# Fitting an antibody to a charged helical surface

The helices at this site mix acidic, basic and polar side chains with a few greasy ones. Covering such a surface means stripping water from groups that are comfortable in it, and a binder has to repay that cost. The target is a helix-turn-helix domain-containing protein from Pseudomonadota, and the binder is an antibody Fv.

Target sequence: MSNYQDRLQAEIERVGVTHLSRKLGIARNTLYNWSEKANVPLDKLMAMGEHGLDVTYVITGNHTLPAQYSEQDIAIADSIKKLDPIIRNFIMKGLEL

Starting design: VH: QVQLQESGPGLVKPSETLSLTCTVSGFDMTVYSLHWVRQAPGKGLEWLGVIRSTGETNYNTPFTSRLTISVDTSKNQFSLKLSSVTAADTAVYYCARGEHSALDHWGQGTLVTVSS VL: EIVLTQSPDFQSVTPKEKVTITCRASQSVLDDLHWYQQKPDQSPKLLIKHASRLASGIPSRFSGSGSGTDFTLTINSLEAEDAATYYCQQGYTKRSTFGQGTKLEIK

Structure prediction before any mutation:
């Protein structure tokens, strides 16, 4: 569903434009340009990966789950995703998430 | 083509819950922030809240106890529930898509009137 | 909470003139300040994002400037279709806010 540009802009936003700007020593406007035009140089994409951007997700569209999650952990997460949003939100509030 | 469209009842009784749905198409709703904004008749824009691509929600301070924003990706929808409504909640309600906090696409808006 | 104060509240202007609308934030929002145009009975439309970036499909007579707390929207040669209400919005904090609006009329 999402394309490369969609995933790139989402990860830059999630990690934070200010955070990436400070860590890479680049202007915020450069990050907005990369988000809009999807023209980030590969070495800069990899550098963002060192500071929290999920490069595998941006390139492939697949989130990488840490190996320590069991099949049961994944099944629980999937079950929570399928709940009515009101019920899910109530559960999340009950878990202090 | 990116599209958002609000739907829900136009009339809600005081003390009840206002419930609206925004149906989206032309983009992957899981990678954008999704916002609700309202506008009372003759007044300015009031930001209500957001659900982010991470699932994190943030609500405008006066609404933190009454407002819930949620998403249903299987239906390409996100929703707003505002509990305990009064006449002050009468407004046009907009849903909008956000990219880096800029609201780049908006629904057409739906009028909700709170009246006995 | 960041308050955005627009000036003026209302302006009546002659076609082809330059129009300037200002937005002042109660504390710095860096460049996370966006401008919207809203015509009667229509949804708002994004004009300028991140202080100075022209949104897709917006005529070049619109421009934005500023950073920190002081921001300006400029229309360099006003056209009749530019009669509208204009809003600034900050996206710097997790809880976004809008300015009160500036209504622009054609003389």
């Amino acid at each position: 569903m999402s394309n490369y540009q969609d995933r790139l802009q989402a990860e830059i936003e999630r990690v934070g434009v200010t955070h990436l700007s400070r860590k890479l020593g680049i202007a915020r406007n450069t990050l907005y340009n990369w988000s809009e035009k999807a023209n980030v140089p590969l070495d800069k994409l990899m550098a963002m990966g060192e500071h929290g951007l999920d490069v595998t997700y941006v390139i492939t569209g697949n989130h990488t789950l840490p190996a320590q999650y069991s099949e049961q952990d994944i099944a629980i997460a999937d079950s929570i995703k399928k709940l009515d949003p009101i019920i899910r939100n109530f559960i999340m509030k009950g878990l202090e998430l | 083509q990116v599209q958002l469209q609000e739907s829900g009842p136009g009339l809600v009784k005081p003390s009840e819950t206002l419930s609206l749905t925004c149906t989206v198409s032309g983009f992957d709703m899981t990678v954008y922030s999704l916002h609700w904004v309202r506008q009372a008749p003759g007044k300015g824009l009031e930001w209500l809240g957001v659900i982010r691509s991470t699932g994190e929600t943030n609500y405008n301070t006066p609404f933190t106890s009454r407002l819930t924003i949620s998403v249903d990706t299987s239906k390409n929808q996100f929703s707003l529930k505002l509990s305990s409504v009064t006449a002050a909640d009468t407004a046009v309600y907009y849903c909008a898509r956000g990219e880096h906090s800029a609201l780049d696409h908006w629904g057409q808006g739906t009028l909700v009137t709170v009246s006995s | 909470e960041i308050v955005l104060t627009q000036s003026p509240d209302f302006q009546s202007v002659t076609p082809k003139e330059k129009v300037t609308i200002t937005c002042r934030a109660s504390q710095s929002v860096l460049d996370d300040l966006h401008w919207y145009q809203q015509k009667p009975d229509q949804s708002p439309k994004l004009l300028i994002k991140h202080a100075s970036r022209l949104a897709s499909g917006i005529p070049s007579r619109f421009s934005g400037s500023g950073s920190g707390t002081d921001f300006t929207l400029t229309i360099n040669s006003l056209e009749a279709e530019d009669a509208a209400t204009y809003y600034c919005q900050q996206g710097y904090t997790k809880r976004s806010t809008f300015g009160q609006g500036t209504k622009l009329e054609i003389k």

All structures and binding effects here are computed, not measured. Antibody residues are marked heavy or light and numbered sequentially along each chain. Each candidate is made from, and compared with, the best design so far.

## 1. Heavy His100Phe

Heavy His100, in CDR-H3, lies against target Ile12, Glu13, Tyr32 and Ser35, and hydrogen-bonds to Ser35 and the Gln9 backbone. With phenylalanine here, does predicted binding go down?

No, it goes up, and the substitution is kept. The new ring gives up those hydrogen bonds but adds packing against target Gln9 and Val17, while a backbone bond to Glu13 survives. This patch seems to prefer a hydrophobic ring. Elsewhere, light Lys49 loses its salt bridge to target Glu36.

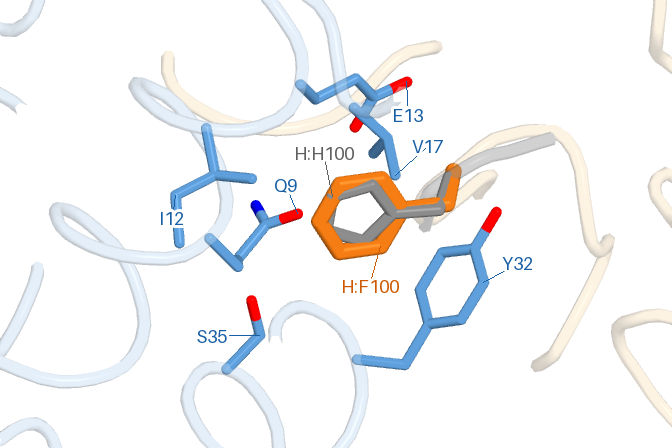
Heavy His100Phe, with the old side chain gray, the new one orange, and target Gln9, Ile12, Glu13, Val17, Tyr32 and Ser35 blue. Throughout, dashed lines are the polar contacts of just the one model drawn; the text counts only contacts that most of the models share.

## 2. Light Asp32Glu

Light Asp32, in CDR-L1, forms a salt bridge with target Arg28 and a hydrogen bond with target Tyr32. Might a glutamate variant be expected to bind more poorly?

No, predicted binding is similar, so aspartate stays. Glutamate makes both interactions, suggesting that either acid fits.

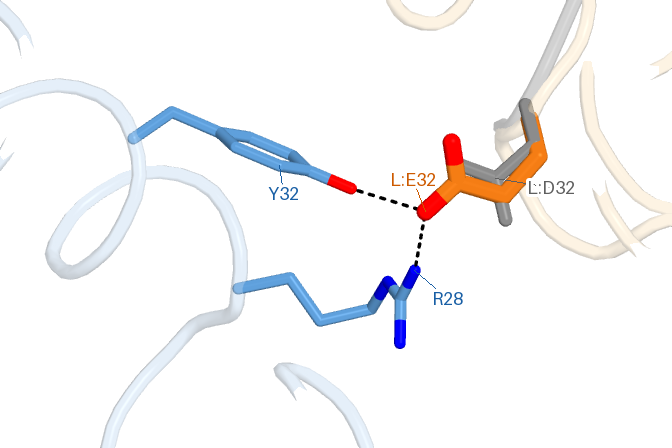
Light Asp32Glu beside target Arg28 and Tyr32.

## 3. Light Asp31Gln

Neighboring light Asp31 rests against target Arg28 and pairs with its charge. Is glutamine likely to hurt the interaction?

Yes, it is predicted to. Glutamine finds no lasting contact, probably because a neutral amide cannot replace the salt bridge.

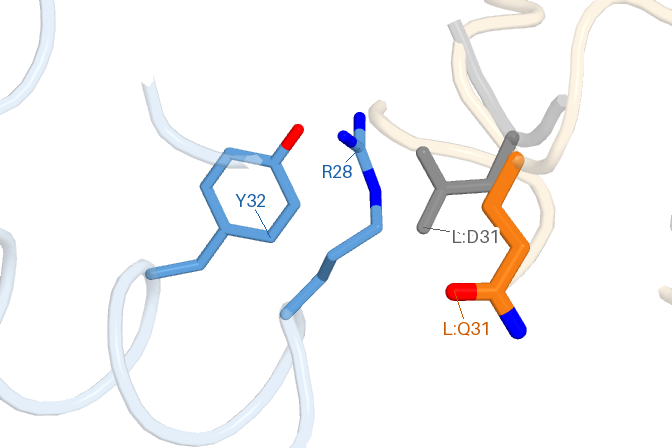
Light Asp31Gln with target Arg28 and Tyr32.

## 4. Light Lys49Tyr

Light Lys49, a framework residue, now only grazes target Glu36. Is tyrosine harmful or helpful to the complex?

It is predicted to be very harmful, and the antibody can no longer be placed reliably on the target. Losing so faint a contact does not explain the size of the drop.

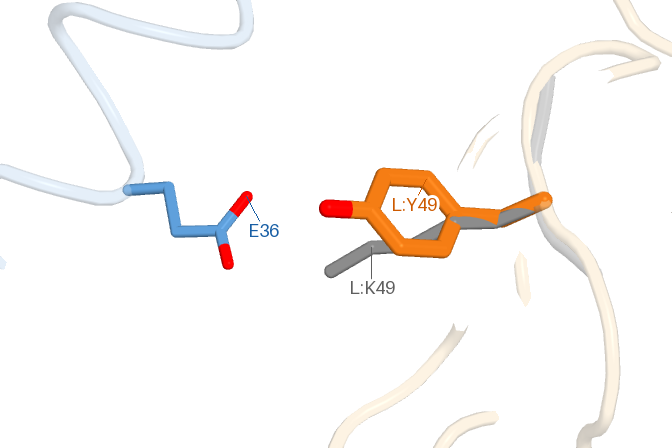
Light Lys49Tyr, overlaid on the earlier design's pose, near target Glu36.

## 5. Light Arg53Tyr

In CDR-L2, light Arg53 hydrogen-bonds to target Asn29 and Asn33, leans on Tyr32 and forms a salt bridge with Glu36. After a switch to tyrosine, does predicted binding fall?

Yes, it falls. Tyrosine only rests against target Asn29. Light Lys49 regains its bridge to target Glu36, but that apparently cannot make up for the lost polar network.

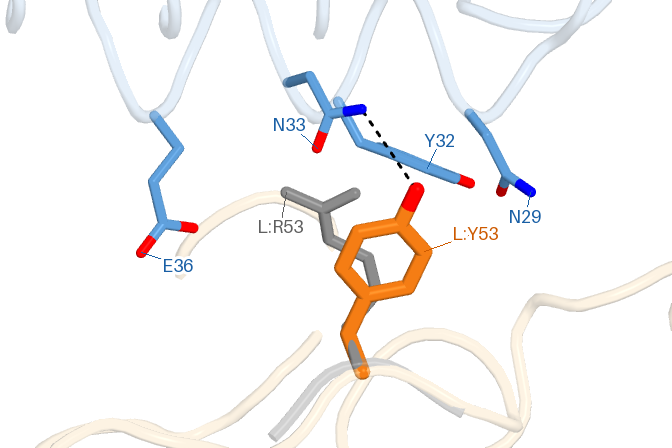
Light Arg53Tyr among target Asn29, Tyr32, Asn33 and Glu36.

## 6. Light Asp31Leu

Leucine is close in size to light Asp31, the partner of target Arg28, but nonpolar. Should we expect this variant to bind more poorly?

Yes, much poorer binding is expected, and no trustworthy pose emerges. Together with the glutamine result, this suggests that the position needs its negative charge.

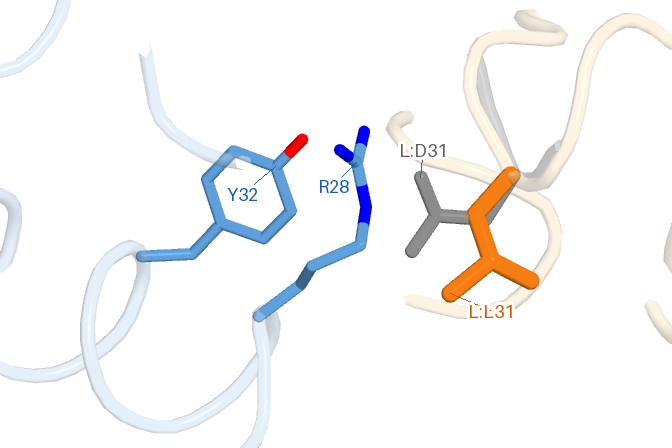
Light Asp31Leu, overlaid on the earlier design's pose, with target Arg28 and Tyr32.

## 7. Light Arg53Gly

Glycine removes the side chain with which light Arg53 reaches target Asn29, Tyr32, Asn33 and Glu36. Is that likely to hurt?

Yes, the modelled interaction suffers. Glycine makes no stable contact, and light Lys49 again picks up target Glu36 without rescuing the design. Arginine's reach across several residues seems to be what counts.

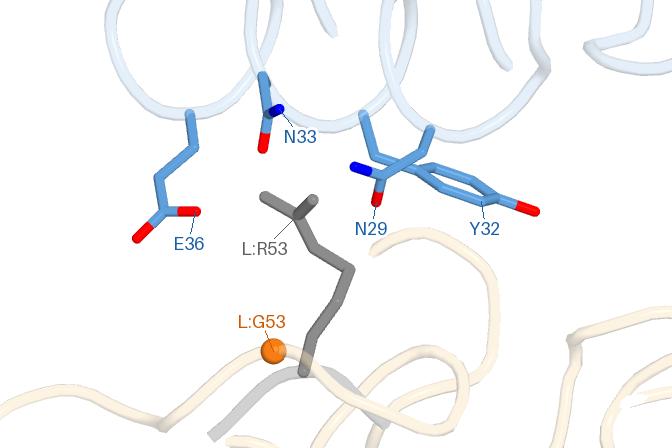
Light Arg53Gly with target Asn29, Tyr32, Asn33 and Glu36.

## 8. Heavy Glu99Asp

Heavy Glu99, in CDR-H3, sits against target Gln9. Is shortening it to aspartate harmful or helpful?

Harmful, by the prediction. Aspartate gains a hydrogen bond to target Gln9, but the backbone of heavy Val31 loses its own bond to that residue. The contacts alone do not clearly explain the decline.

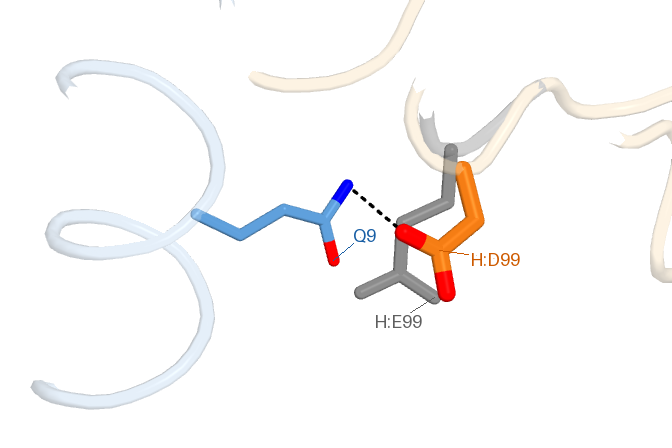
Heavy Glu99Asp beside target Gln9, with the old binder overlaid on the new pose.

## 9. Heavy Thr54Trp

Heavy Thr54, in CDR-H2, touches target Arg14. With tryptophan in its place, does predicted binding go down?

No, it rises, and heavy Trp54 joins Phe100 in the best design so far. The indole spans target Glu13 and Arg14. Charged side chains have nonpolar stems, and a broad ring plausibly covers them better than threonine does.

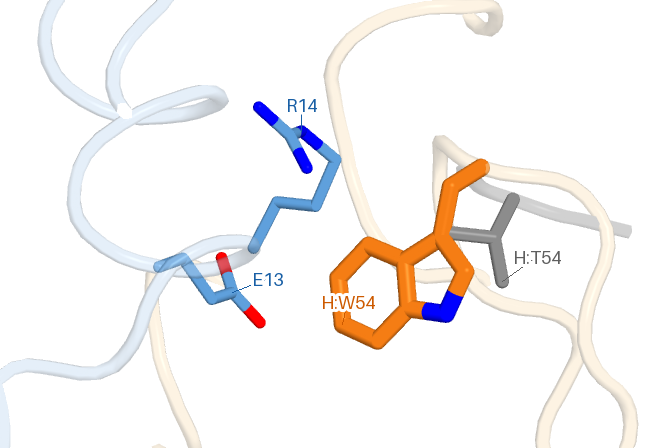
Heavy Thr54Trp with target Glu13 and Arg14.

## 10. Heavy Phe100Lys

Heavy Phe100 nestles among target Gln9, Ile12, Glu13, Val17, Tyr32 and Ser35. Might a lysine variant bind more poorly?

Yes, far poorer binding is expected, with no dependable placement of the antibody. Lysine probably pays both for losing the ring and for bringing a charge into a partly greasy patch.

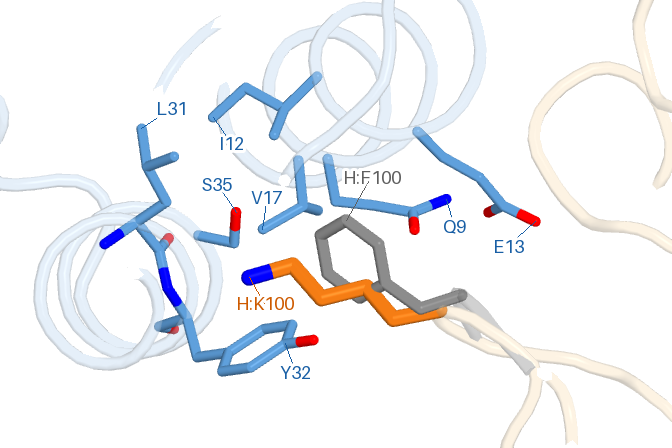
Heavy Phe100Lys, overlaid on the earlier design's pose, among target Gln9, Ile12, Glu13, Val17, Leu31, Tyr32 and Ser35.

## 11. Light Lys49Arg

Light Lys49 has only a glancing contact with target Glu36. Is arginine likely to hurt the interaction?

No, predicted binding stays about the same, and lysine remains. Arginine holds no steady contact, and light His50 loses a hydrogen bond to target Tyr32. Given the tyrosine result, this spot may accommodate a flexible cation more easily than a rigid ring.

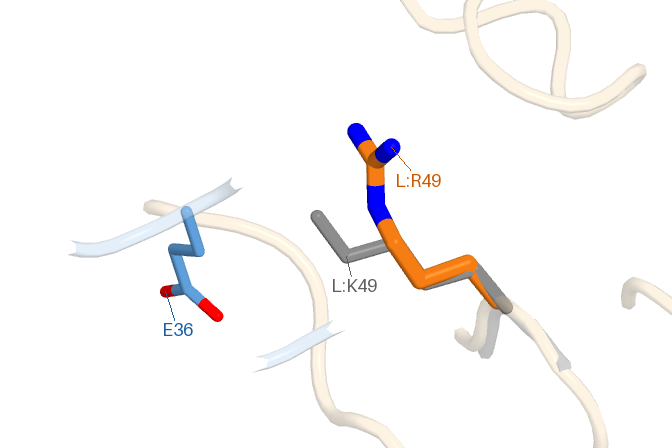
Light Lys49Arg near target Glu36.

## 12. Heavy Tyr32Phe + heavy Glu99Gln

Heavy Tyr32, in CDR-H1, touches and hydrogen-bonds to target Asp6, while heavy Glu99 lies against target Gln9. Is changing them to phenylalanine and glutamine harmful or helpful?

The pair is predicted to help, and both are carried forward. Heavy Phe32 still touches target Asp6 without the hydrogen bond, and heavy Gln99 adds one to target Gln9. Light His50 loses its bond to target Tyr32. Removing a negative charge near an acidic helix may help, but neither substitution can be credited alone.

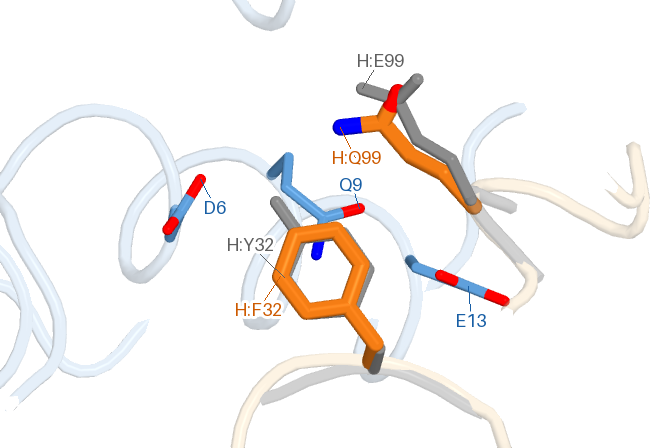
Heavy Tyr32Phe + heavy Glu99Gln with target Asp6, Gln9 and Glu13.

## 13. Heavy Gln99Arg

Heavy Gln99 now both touches and hydrogen-bonds to target Gln9. After a change to arginine, does predicted binding drop?

No, it stays level, so glutamine is retained. Arginine preserves those contacts and adds a salt bridge to target Asp6, whose benefit may be offset by the cost of dehydrating and ordering a long side chain.

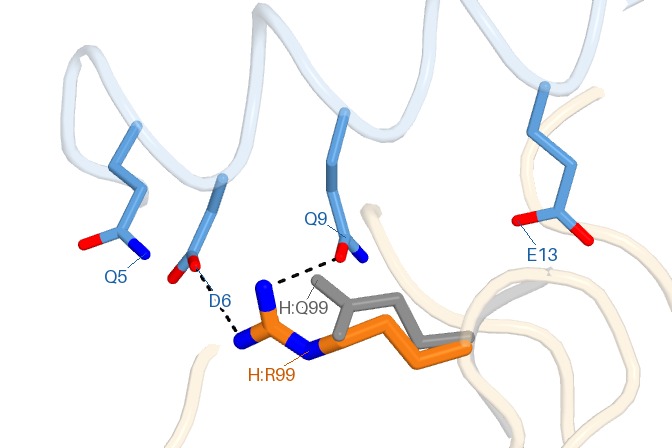
Heavy Gln99Arg with target Gln5, Asp6, Gln9 and Glu13.

## 14. Heavy Trp54Asp

Heavy Trp54 covers target Glu13 and Arg14. Would an aspartate variant be expected to bind more poorly?

Yes, poorer binding is expected. Aspartate makes no persistent contact, even with the oppositely charged target Arg14, which suggests that this position works through packing.

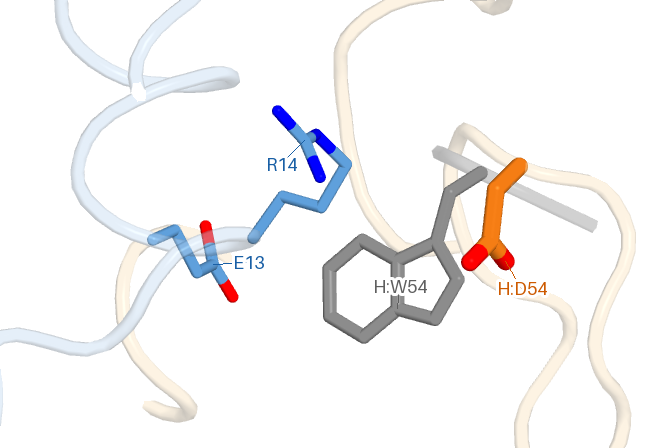
Heavy Trp54Asp beside target Glu13 and Arg14.

## 15. Heavy Trp54Gln

Glutamine puts a neutral, flexible chain where heavy Trp54 meets target Glu13 and Arg14. Is it likely to hurt?

Yes, modelled binding weakens. Glutamine reaches only target Arg14, as threonine did, supporting the idea that covering both residues matters.

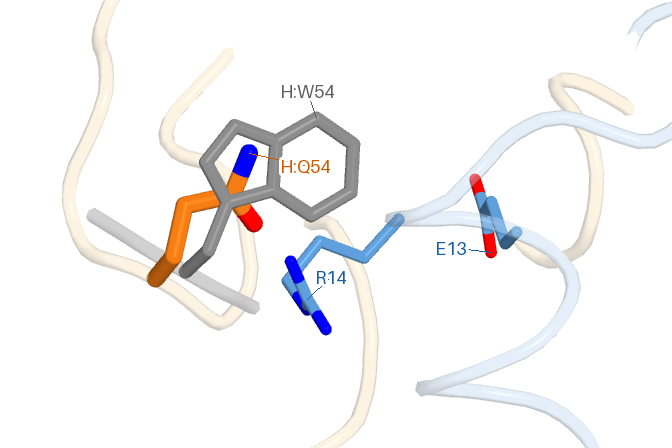
Heavy Trp54Gln with target Glu13 and Arg14.

## 16. Heavy Ser53Arg

Heavy Ser53, in CDR-H2, just brushes target Ala10. Is arginine harmful or helpful here?

Very harmful, according to the prediction. It lies against target Ala10 and forms a salt bridge with Glu11, but also approaches the positive Arg14. Heavy Val31 meanwhile loses its contacts with target Asp6, Gln9 and Ala10. Repulsion and crowding probably outweigh the new bridge.

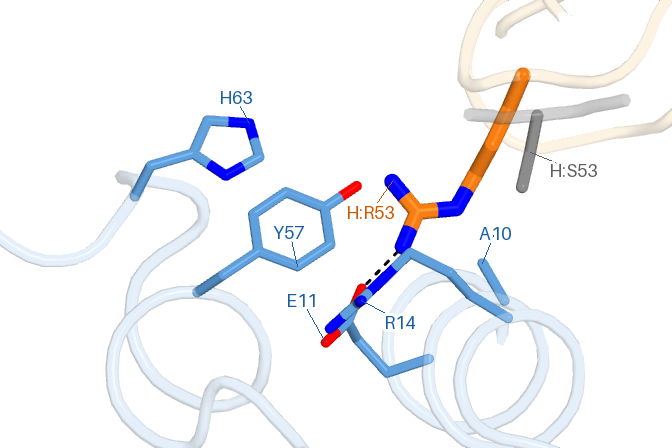
Heavy Ser53Arg among target Ala10, Glu11, Arg14, Tyr57 and His63.

## 17. Heavy Asp28Asn + light Asp31Leu

Heavy Asp28, in CDR-H1, touches target Met1 and Ser2 and hydrogen-bonds to the latter's backbone. Light Asp31 engages target Arg28 and Tyr32. With asparagine and leucine in their respective places, does predicted binding go down?

Yes, sharply. Asparagine keeps only its packing against target Ser2, and leucine merely skims target Asn29. Light Arg53 also loses its hydrogen bonds to target Asn29 and Asn33. Light Asp31Leu was very damaging alone in an earlier design and could account for this drop, leaving the heavy substitution's effect unknown.

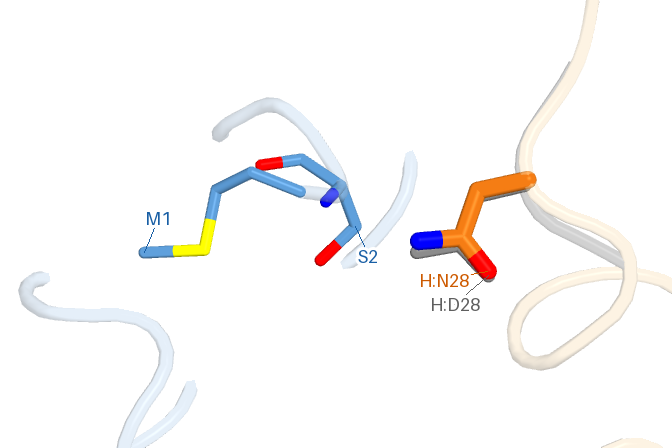
Heavy Asp28Asn beside target Met1 and Ser2.

## 18. Heavy Val31Ala

Heavy Val31, in CDR-H1, contacts target Ser2, Asp6 and Ala10, and its backbone hydrogen-bonds to Gln9. Might an alanine variant bind more poorly?

No, similar binding is expected, and valine stays. Alanine retains the backbone bond and the contact with target Asp6, so valine's extra packing seems to add little.

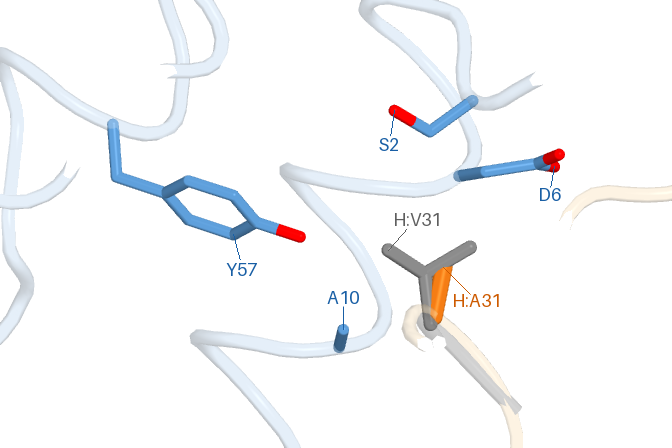
Heavy Val31Ala with target Ser2, Asp6, Ala10 and Tyr57, the old binder overlaid on the new pose.

## What this target wants

The best design overall is candidate 12, which carries heavy Tyr32Phe + Thr54Trp + Glu99Gln + His100Phe and an unchanged light chain. It is predicted to bind far better than the start, with moderate confidence in the modelled interface.

Final design: VH: QVQLQESGPGLVKPSETLSLTCTVSGFDMTVFSLHWVRQAPGKGLEWLGVIRSWGETNYNTPFTSRLTISVDTSKNQFSLKLSSVTAADTAVYYCARGQFSALDHWGQGTLVTVSS VL: EIVLTQSPDFQSVTPKEKVTITCRASQSVLDDLHWYQQKPDQSPKLLIKHASRLASGIPSRFSGSGSGTDFTLTINSLEAEDAATYYCQQGYTKRSTFGQGTKLEIK

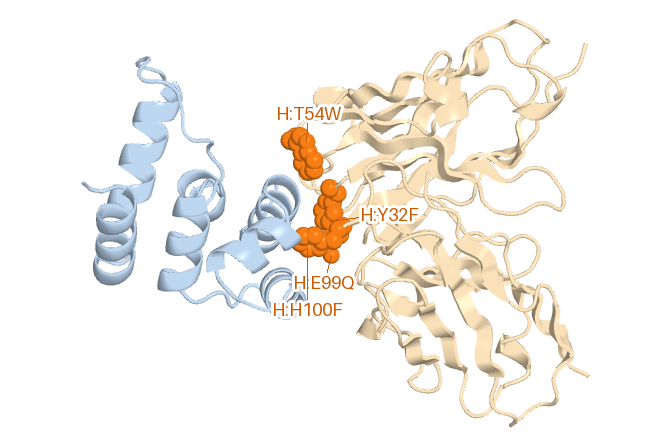
The whole final complex, with the target pale blue, the binder pale orange and the side chains that differ from the start as orange spheres.

On the heavy chain, the predictions favor aromatic rings: Phe100 in the patch around target Ile12 and Val17, and Trp54 across target Glu13 and Arg14. They also favor heavy Phe32 and Gln99 as a pair, with arginine about as good at 99. Heavy 31 accepts valine or alanine.

On the light chain, they favor complementary charge. Target Arg28 is best met by light Asp31 and either acid at light 32, while light Arg53 ties together target Asn29, Tyr32, Asn33 and Glu36. Lysine or arginine suits light 49.

The changes predicted to cost most are lysine at heavy 100, arginine at heavy 53, tyrosine at light 49 and leucine at light 31. Aspartate at heavy 99 and smaller polar residues at heavy 54 also fare poorly. Overall, the predictions favor preserving the light chain's charge pairs and broadening the heavy chain's packing, while an extra salt bridge or hydrogen bond is no guarantee of a gain.